Client: The target is a hemerythrin domain-containing protein from Rhizobiaceae, and the binder is a 63-residue minibinder.
Target sequence: MIAAAFGYLTPVEGALFQEAIDVAVVLNALRALGPPVSFAMTSPRLSNEDLQRLEAEHKALADLVDDIGMTADRLKRLPLEEAMDELERLDRGLRDRLLPHEKKDEQVYAQLLQKKAAPDILAGMSRTHMEIQRQIHNLAVMRKAFDGKAPTETQLNEIQRLLHGLEAITRLHFAQEEEIYRSLEVE
Starting binder sequence: SPAAAAALPLVEIKNPLIKLVEERLEERKANDGDGDEALYSYVRNVVATALRRTEETLYILSN

Predicted structure:
């Protein structure tokens, strides 16, 4: 499977595809190992309420995450005015709903770090938030560069690729975060 | 490039997961002993493959 995928893509596109597969396979390995054996945890874990809140927030954001991919798929097929309206709506949703959710996550991470819970893992998750924020910022910058003019086909291609990558990163990050929170949950 | 821009964040998602998998594997081995060597071997292979892929990805993105 992996070798066949490389035969259809540029090296950079192949790398993107392989990294997405790797994240999925690593998540499956984590699931196969089952619940944590907690001797590496030394202080307050997340409450069951914290995990339930995370899962509820991810469920509430599911439509927004779906919209990222759907907008990317439709971007070049829609009449231009409709495409721009959808991009604007998506940009607003990302800023108003996804970014605040991630800022709440950072507050929880900070509390866990103060209590010495899994510092290397939490630092990695925080770097993932920084990358998602950077991609959302890049989308806004790209849209501002239109400056009220019709975007070029190159600009639309770049946005489409950014949106597909953002969808993938966000979906996998949500799955990652839920699994890590389960590993920190009070038994 | 847009594909390069998307590949790096996936590595950033992958890295903390690998660390968690390694930690949980070692905890499970310490607690259970050699009771599930097929699982341990599978997980070690997954981790090794994922780490090598990161090196390949970074090489591809730098060229």
């Amino acid at each position: 499977m992996i070798a066949a995928a490389f035969g259809y893509l540029t090296p950079v596109e192949g790398a993107l595809f392989q990294e997405a597969i790797d994240v999925a396979v690593v998540l499956n390995a984590l699931r196969a190992l089952g619940p944590p054996v907690s001797f590496a945890m030394t202080s307050p874990r997340l409450s069951n309420e914290d995990l339930q809140r995370l899962e509820a927030e991810h469920k509430a954001l599911a439509d927004l995450v779906d919209d990222i991919g759907m907008t990317a798929d439709r971007l070049k097929r829609l009449p231009l005015e409709e495409a721009m309206d959808e991009l604007e709506r998506l940009d607003r949703g990302l800023r108003d709903r996804l970014l605040p959710h991630e800022k709440k996550d950072e507050q929880v991470y900070a509390q866990l770090l103060q209590k010495k819970a899994a510092p290397d893992i939490l630092a990695g998750m925080s770097r993932t938030h920084m990358e998602i924020q950077r991609q959302i910022h890049n989308l806004a910058v790209m849209r501002k560069a239109f400056d009220g003019k019709a975007p070029t086909e190159t600009q639309l291609n770049e946005i489409q690729r950014l949106l597909h990558g953002l969808e993938a990163i966000t979906r996998l990050h949500f799955a990652q975060e839920e699994e890590i929170y389960r590993s920190l949950e009070v038994e | 490039s847009p594909a390069a821009a998307a590949a790096l964040p996936l590595v950033e998602i992958k890295n903390p997961l690998i660390k968690l998998v390694e930690e949980r594997l070692e905890e499970r081995k310490a607690n259970d002993g050699d009771g599930d060597e097929a699982l341990y071997s599978y997980v070690r292979n997954v981790v090794a493959t994922a780490l090598r892929r990161t090196e390949e990805t970074l090489y591809i993105l730098s060229n």

Client: Where does the binder sit?

Consultant: Its two helices, joined by a loop, lie on a mostly helical face of the target. The middle of that face is greasy, with target residues Leu16, Val23, Val26, Leu30, Ile169 and Leu172. Charged target residues surround it: Glu19, Asp22, Glu131, Arg127 and Arg134. Everything here, from the structures to whether a mutation helps or hurts binding, is computed and not measured.

Client: Start with a triple mutant: Glu12 to Lys, Leu39 to Val and Ala50 to Met. In the starting design, Glu12 on helix 1 forms a salt bridge with target Arg127. On helix 2, Leu39 lies against target Ala32 and Leu33, and Ala50 only grazes target Asp22 and Val26. Does this mutant compromise binding relative to the current lead?

Consultant: Yes, it is predicted to compromise it badly, so the starting design stays the lead. The model gives no reliable placement for the new side chains. Lys12 would set positive charge against Arg127, a plausible problem, but the three mutations are not separated.

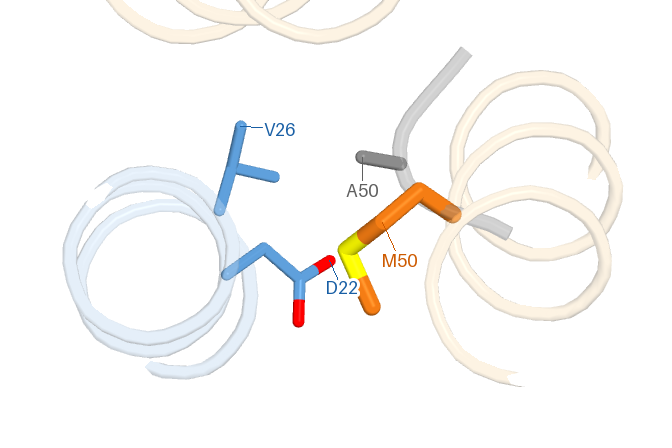
Ala50 to Met on the binder, old side chain gray and new one orange, with target residues Asp22 and Val26 in blue. Each close-up shows one of several predicted models, with close polar atoms joined by dashes; the description keeps to bonds found in a majority of the models.

Client: Next, Lys14 to Arg, Leu17 to Ala and Glu23 to Arg, all on helix 1. Lys14 makes salt bridges with target Glu19 and Asp22, Leu17 rests on target Leu27 and Gln176, and Glu23 has no steady contact. If the binder carried these, would its binding get stronger?

Consultant: No, it is expected to weaken severely, and the lead is unchanged. The new contacts can't be read with confidence. Arg14 keeps its positive charge, whereas Ala17 gives up greasy bulk, so the loss at 17 is a reasonable suspect, though not an isolated one.

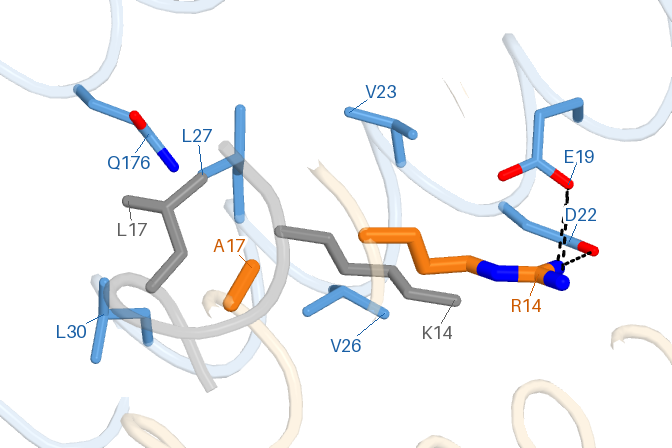
Lys14 to Arg and Leu17 to Ala on the binder, near target residues Glu19, Asp22, Val23, Val26, Leu27, Leu30 and Gln176.

Client: Now Leu10 to Lys, Ile13 to Met and Leu20 to Ile, again on helix 1. Leu10 and Ile13 both reach target Ile169 and Leu172, and Leu20 covers target Leu30 and Ile180. Is this mutant a downgrade from the current lead?

Consultant: Yes, a predicted downgrade, so the lead stands. The new side chains have no dependable position in the model. Lys10 would bring a charge into a greasy patch, which may contribute.

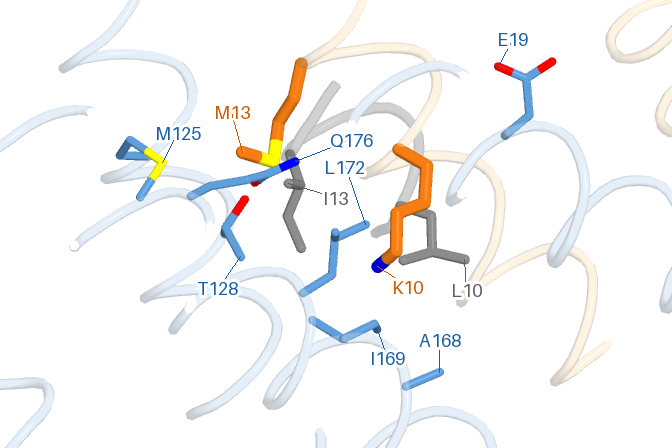
Leu10 to Lys and Ile13 to Met on the binder, near target residues Glu19, Met125, Thr128, Ala168, Ile169, Leu172 and Gln176.

Client: Take Pro9 to Phe, Leu25 to Met and Thr57 to His. Pro9, early in helix 1, touches target Glu131 and Ile169. Leu25, further along, meets target Leu33. Thr57, on helix 2, hydrogen-bonds to target Glu19 and also touches Ala15. Does this mutant compromise binding?

Consultant: No, it's a large predicted improvement, and all three mutations carry forward. Phe9 keeps the old contacts and adds target Thr128. Met25 still meets Leu33, and His57 keeps the Glu19 hydrogen bond while also reaching target Gln18. The larger side chains at 9 and 57 probably cover more surface, but no single mutation can claim the gain.

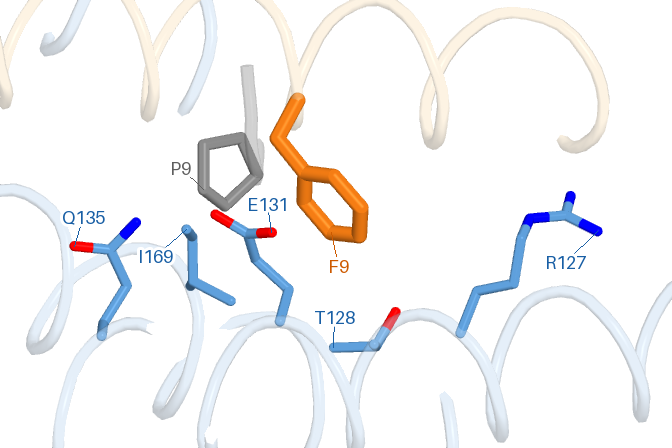
Pro9 to Phe on the binder, near target residues Arg127, Thr128, Glu131, Gln135 and Ile169.

Client: On that lead, a single mutation: Leu20 to Tyr, mid-helix 1. Leu20 touches target Leu30 and Ile121. If the binder carried it, would binding get stronger?

Consultant: Yes, it is predicted to get stronger, and Tyr20 joins the lead. The new side chain touches target Leu30, Ala118, Ile121, Ile180 and Ser183, and hydrogen-bonds to Ser183. Tyrosine likely suits this spot because it pairs a broad aromatic ring with a polar hydroxyl.

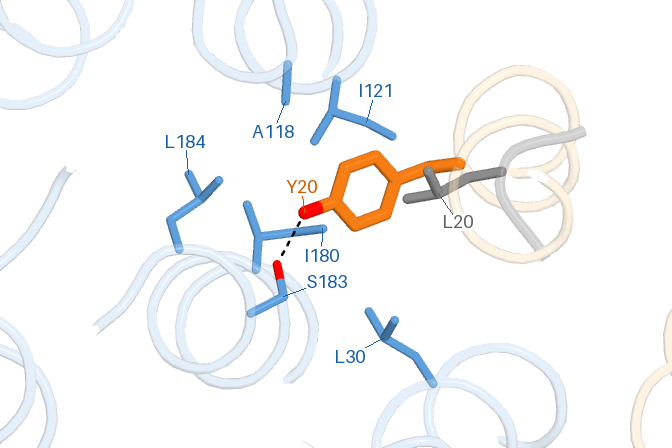
Leu20 to Tyr on the binder, near target residues Leu30, Ala118, Ile121, Ile180, Ser183 and Leu184.

Client: Then Ala5 to Glu, Asn15 to Lys and His57 to Thr. Ala5 and Asn15, on helix 1, have no steady contact. His57 touches target Ala15, Gln18 and Glu19, with a hydrogen bond to Glu19. Is this a downgrade?

Consultant: No, essentially a lateral move by prediction, so the lead keeps its own residues. Glu5 gains a salt bridge with target Arg134, Lys15 touches nothing steadily, and Thr57 retains the Glu19 hydrogen bond with less contact around it. A gain at 5 may offset a loss at 57, but that is a guess.

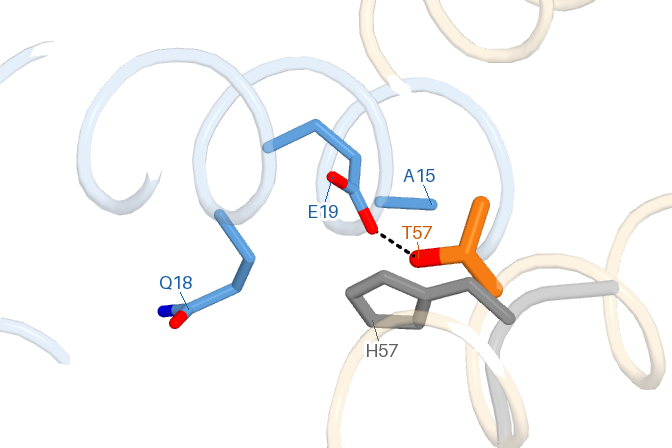
His57 to Thr on the binder, near target residues Ala15, Gln18 and Glu19.

Client: Ala3 to Glu, Ala7 to Met and Leu10 to Phe, near the start of helix 1. Ala3 lies at the edge of target Val12, Glu13 and Leu16; Ala7 touches Leu16; Leu10 covers target Glu19, Ala20 and Leu172. Does this mutant compromise binding?

Consultant: No, it is predicted to match the current lead, which stays as it is. Met7 and Phe10 spread over more of the target, including Leu16 and Glu19, while Glu3 sits near the like charge of target Glu13. Those effects may cancel.

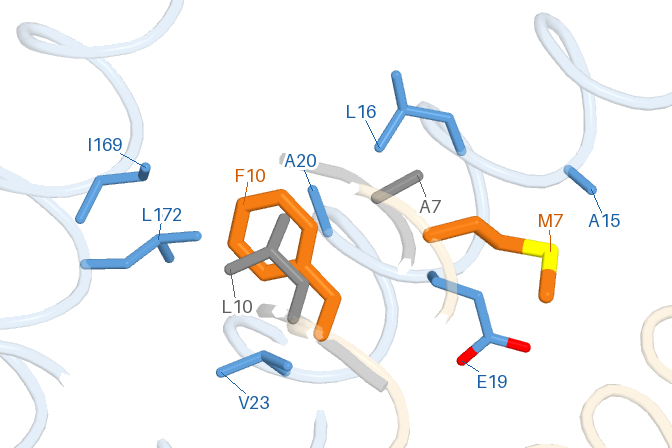
Ala7 to Met and Leu10 to Phe on the binder, near target residues Ala15, Leu16, Glu19, Ala20, Val23, Ile169 and Leu172.

Client: Back to position 20, with Tyr20 to Arg alone. Tyr20 has the five target contacts and the Ser183 hydrogen bond you describe. Would binding get stronger?

Consultant: No, it is expected to weaken greatly, so Tyr20 stays. Arg20 keeps only target Leu30 and Ile121. A charged side chain is probably a poor replacement for an aromatic ring on this greasy patch.

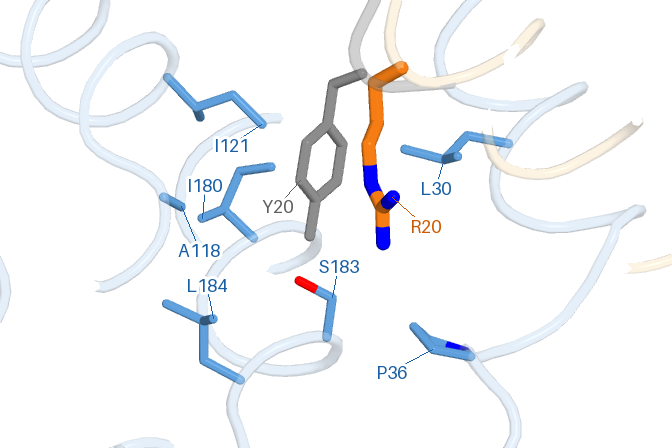
Tyr20 to Arg on the binder, near target residues Leu30, Pro36, Ala118, Ile121, Ile180, Ser183 and Leu184.

Client: Ala5 to Leu, Pro16 to Phe and Leu61 to Met. Ala5 has no steady contact, Pro16 on helix 1 skims target Asp120 and Ile121, and Leu61, near the end of helix 2, covers target Val12. Is this a downgrade?

Consultant: Yes, a steep one in the predictions, and the lead holds. Leu5 still finds no steady contact, Phe16 reaches target Gly124 and Arg127, and Met61 has only a slight touch on Val12. The added contacts at 16 don't explain the drop, and its source stays unresolved.

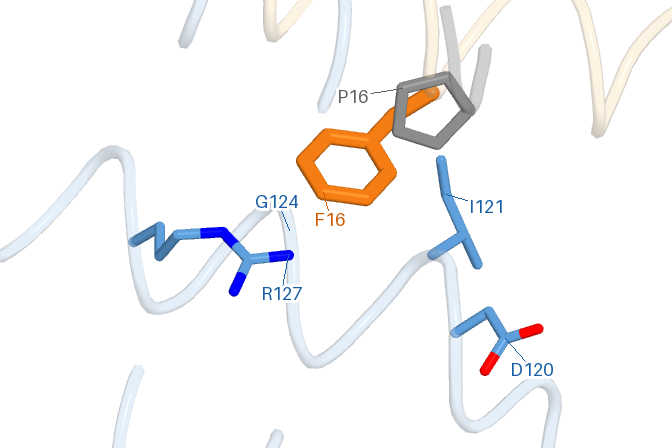
Pro16 to Phe on the binder, near target residues Asp120, Ile121, Gly124 and Arg127.

Client: Lys19 to Glu, alone. Lys19 is on helix 1, with a faint contact to target Asp120. Does it compromise binding?

Consultant: No, it is predicted to match the lead, which is kept. Glu19 on the binder places like charge near Asp120, but the contact is probably too marginal to matter much.

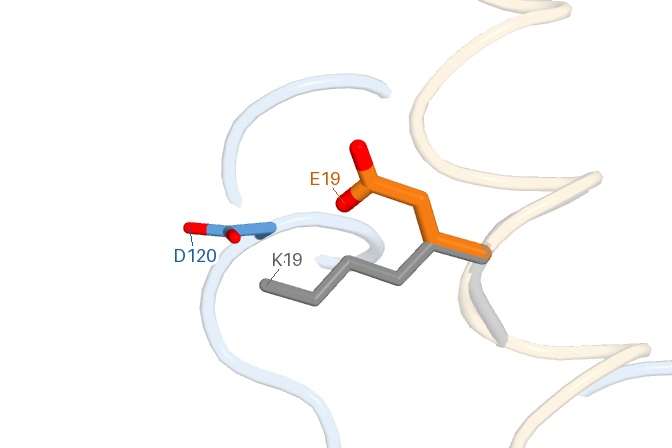
Lys19 to Glu on the binder, near target residue Asp120.

Client: Ala5 to Glu and Asn15 to Lys again, now with Gly33 to Pro in the loop and His57 left alone. None of the three original residues has a steady contact. Would binding get stronger?

Consultant: Yes, it is predicted to get stronger, and all three mutations enter the lead. Glu5 again pairs with target Arg134, while Lys15 and Pro33 touch nothing steadily. Proline may stiffen the loop, but the gain can't be assigned to one mutation.

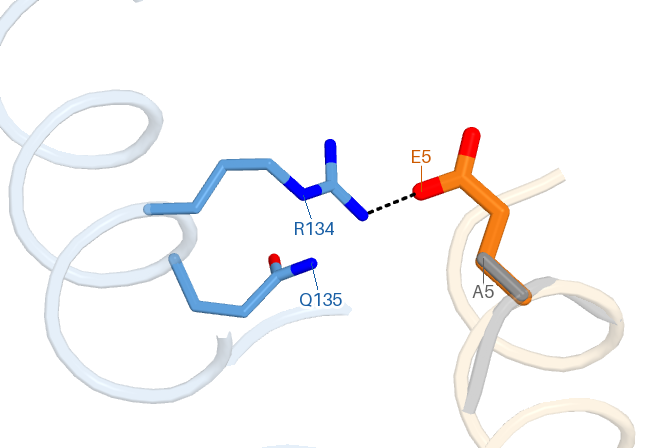
Ala5 to Glu on the binder, near target residues Arg134 and Gln135.

Client: Tyr20 to His, alone, with Tyr20 still making its full set of contacts. Is it a downgrade?

Consultant: Yes, a large predicted downgrade, so Tyr20 remains. His20 keeps target Leu30 and Ile121 but loses Ala118, Ile180 and Ser183. It is aromatic, yet smaller and more polar than tyrosine, which likely costs it that reach.

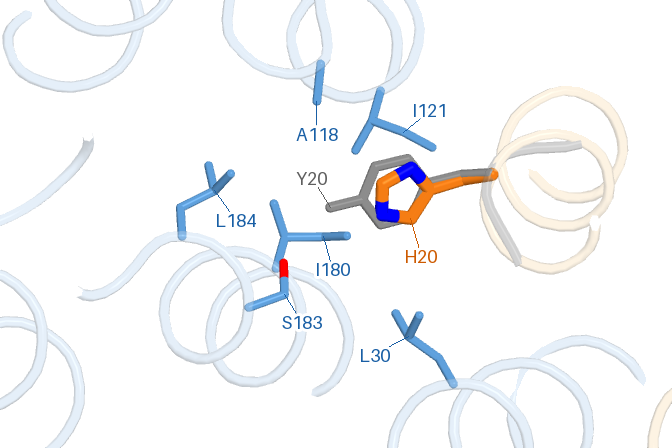
Tyr20 to His on the binder, near target residues Leu30, Ala118, Ile121, Ile180, Ser183 and Leu184.

Client: Tyr20 to Lys, with Glu26 to Asp and Ser41 to Ala. Neither Glu26 nor Ser41 has a steady contact. Does this mutant compromise binding?

Consultant: Yes, severely, by prediction, and the lead is unchanged. Lys20 holds only target Leu30, and Asp26 and Ala41 remain without contacts. The lost tyrosine contacts are the likeliest cause, though the mutations come together.

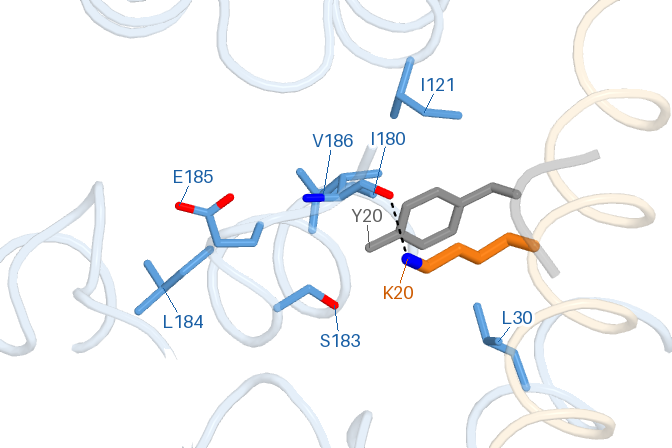
Tyr20 to Lys on the binder, near target residues Leu30, Ile121, Ile180, Ser183, Leu184, Glu185 and Val186.

Client: Ala6 to Glu, Arg24 to Lys and Glu27 to Tyr, all on helix 1. Ala6 touches target Leu16 and Gly165. Arg24 touches target Leu30, Pro36 and Ser183, and hydrogen-bonds to the Ser183 backbone. Glu27 skirts target Pro36 and Val37. Would binding get stronger?

Consultant: No, it is expected to weaken, so the lead stays. Glu6 gains a salt bridge with target Arg161, and Lys24 keeps the backbone hydrogen bond but not Pro36. Tyr27 makes no steady contact, and Glu5 loses its bridge to Arg134. These mixed changes don't single out a cause.

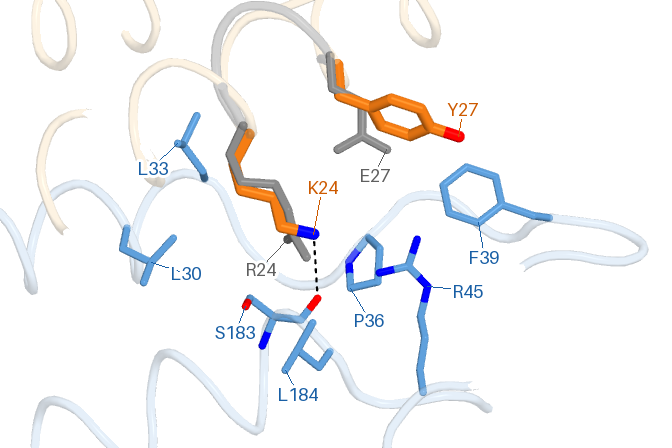
Arg24 to Lys and Glu27 to Tyr on the binder, near target residues Leu30, Leu33, Pro36, Phe39, Arg45, Ser183 and Leu184.

Client: Tyr20 to Arg, this time with Glu22 to Lys and Arg28 to Phe. Glu22 has no steady contact; Arg28, late in helix 1, hydrogen-bonds to the backbone of target Leu33. Is this a downgrade?

Consultant: Yes, a large one as modelled, and the lead holds. Arg20 again keeps just Leu30 and Ile121, Lys22 is idle, and Phe28 gives up the hydrogen bond for a weak brush with Leu33. Losing Tyr20 fits the result, but the share due to 28 is unknown.

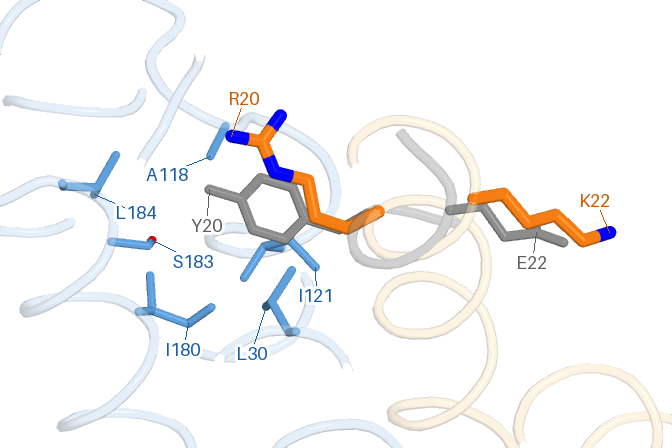
Tyr20 to Arg and Glu22 to Lys on the binder, near target residues Leu30, Ala118, Ile121, Ile180, Ser183 and Leu184.

Client: Tyr20 to Ile, Arg28 to Lys and Arg53 to His. Arg28 makes that same backbone hydrogen bond, and Arg53, on helix 2, has a salt bridge with target Asp22 and touches Gln18. Does this mutant compromise binding?

Consultant: Yes, it is predicted to compromise it heavily, so nothing changes in the lead. Ile20 keeps Leu30 and Ile121 only. Lys28 lies against Leu33 without the hydrogen bond, and His53 swaps the salt bridge for a hydrogen bond to Asp22. Ile20 is greasy but lacks tyrosine's size and hydroxyl, a likely part of the loss.

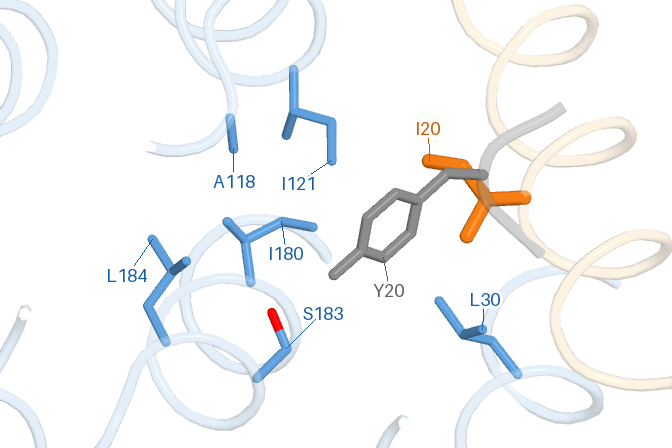
Tyr20 to Ile on the binder, near target residues Leu30, Ala118, Ile121, Ile180, Ser183 and Leu184.

Client: Ala7 to Asp, alone. Ala7, early in helix 1, touches target Leu16. Would binding get stronger?

Consultant: No, it is expected to weaken greatly, and Ala7 stays. Asp7 touches target Ala15 and Leu16 but brings its negative charge close to target Glu19, and that repulsion is the probable reason.

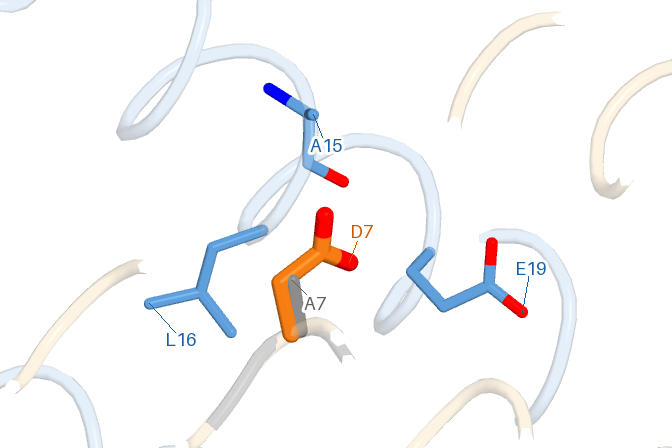
Ala7 to Asp on the binder, near target residues Ala15, Leu16 and Glu19.

Client: Which design is best overall?

Consultant: The lead carrying Glu5, Phe9, Lys15, Tyr20, Met25, Pro33 and His57, predicted to bind far better than the start.
Final binder sequence: SPAAEAALFLVEIKKPLIKYVEERMEERKANDPDGDEALYSYVRNVVATALRRTEEHLYILSN

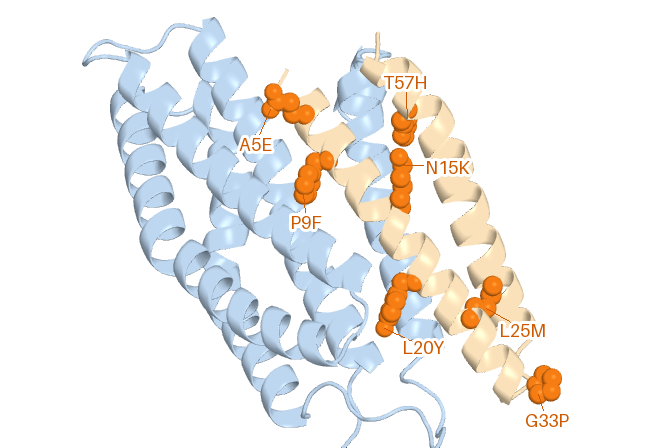
The whole final complex, target pale blue and binder pale orange, with side chains that differ from the start as orange spheres.

Client: So what does this target want from a binder?

Consultant: The predictions favor a greasy ridge along helix 1, and position 20 is the clearest case. Tyrosine there beats leucine, arginine and histidine in single swaps, and mutants carrying lysine or isoleucine also fall. It wants a large aromatic ring with a hydroxyl for target Ser183.

Position 9 seems to welcome phenylalanine, and position 10 a greasy side chain, leucine or phenylalanine, though those mutations are never tested alone. Position 7 should stay uncharged: aspartate near target Glu19 is costly, while methionine appears tolerable in company.

Around the ridge, charge should be complementary. Lys14 and Arg53 face target Glu19 and Asp22, and Glu5 faces Arg134, all sensible to keep, if unproven singly. Arg28's hydrogen bond to the Leu33 backbone is also worth keeping, with the same caution. At 57, histidine and threonine both hold Glu19, so the choice looks open. At the margin, position 19 accepts either charge.

What to avoid is a charge on the greasy patch, a like charge close to target Glu19, and the assumption that more contacts always mean stronger predicted binding.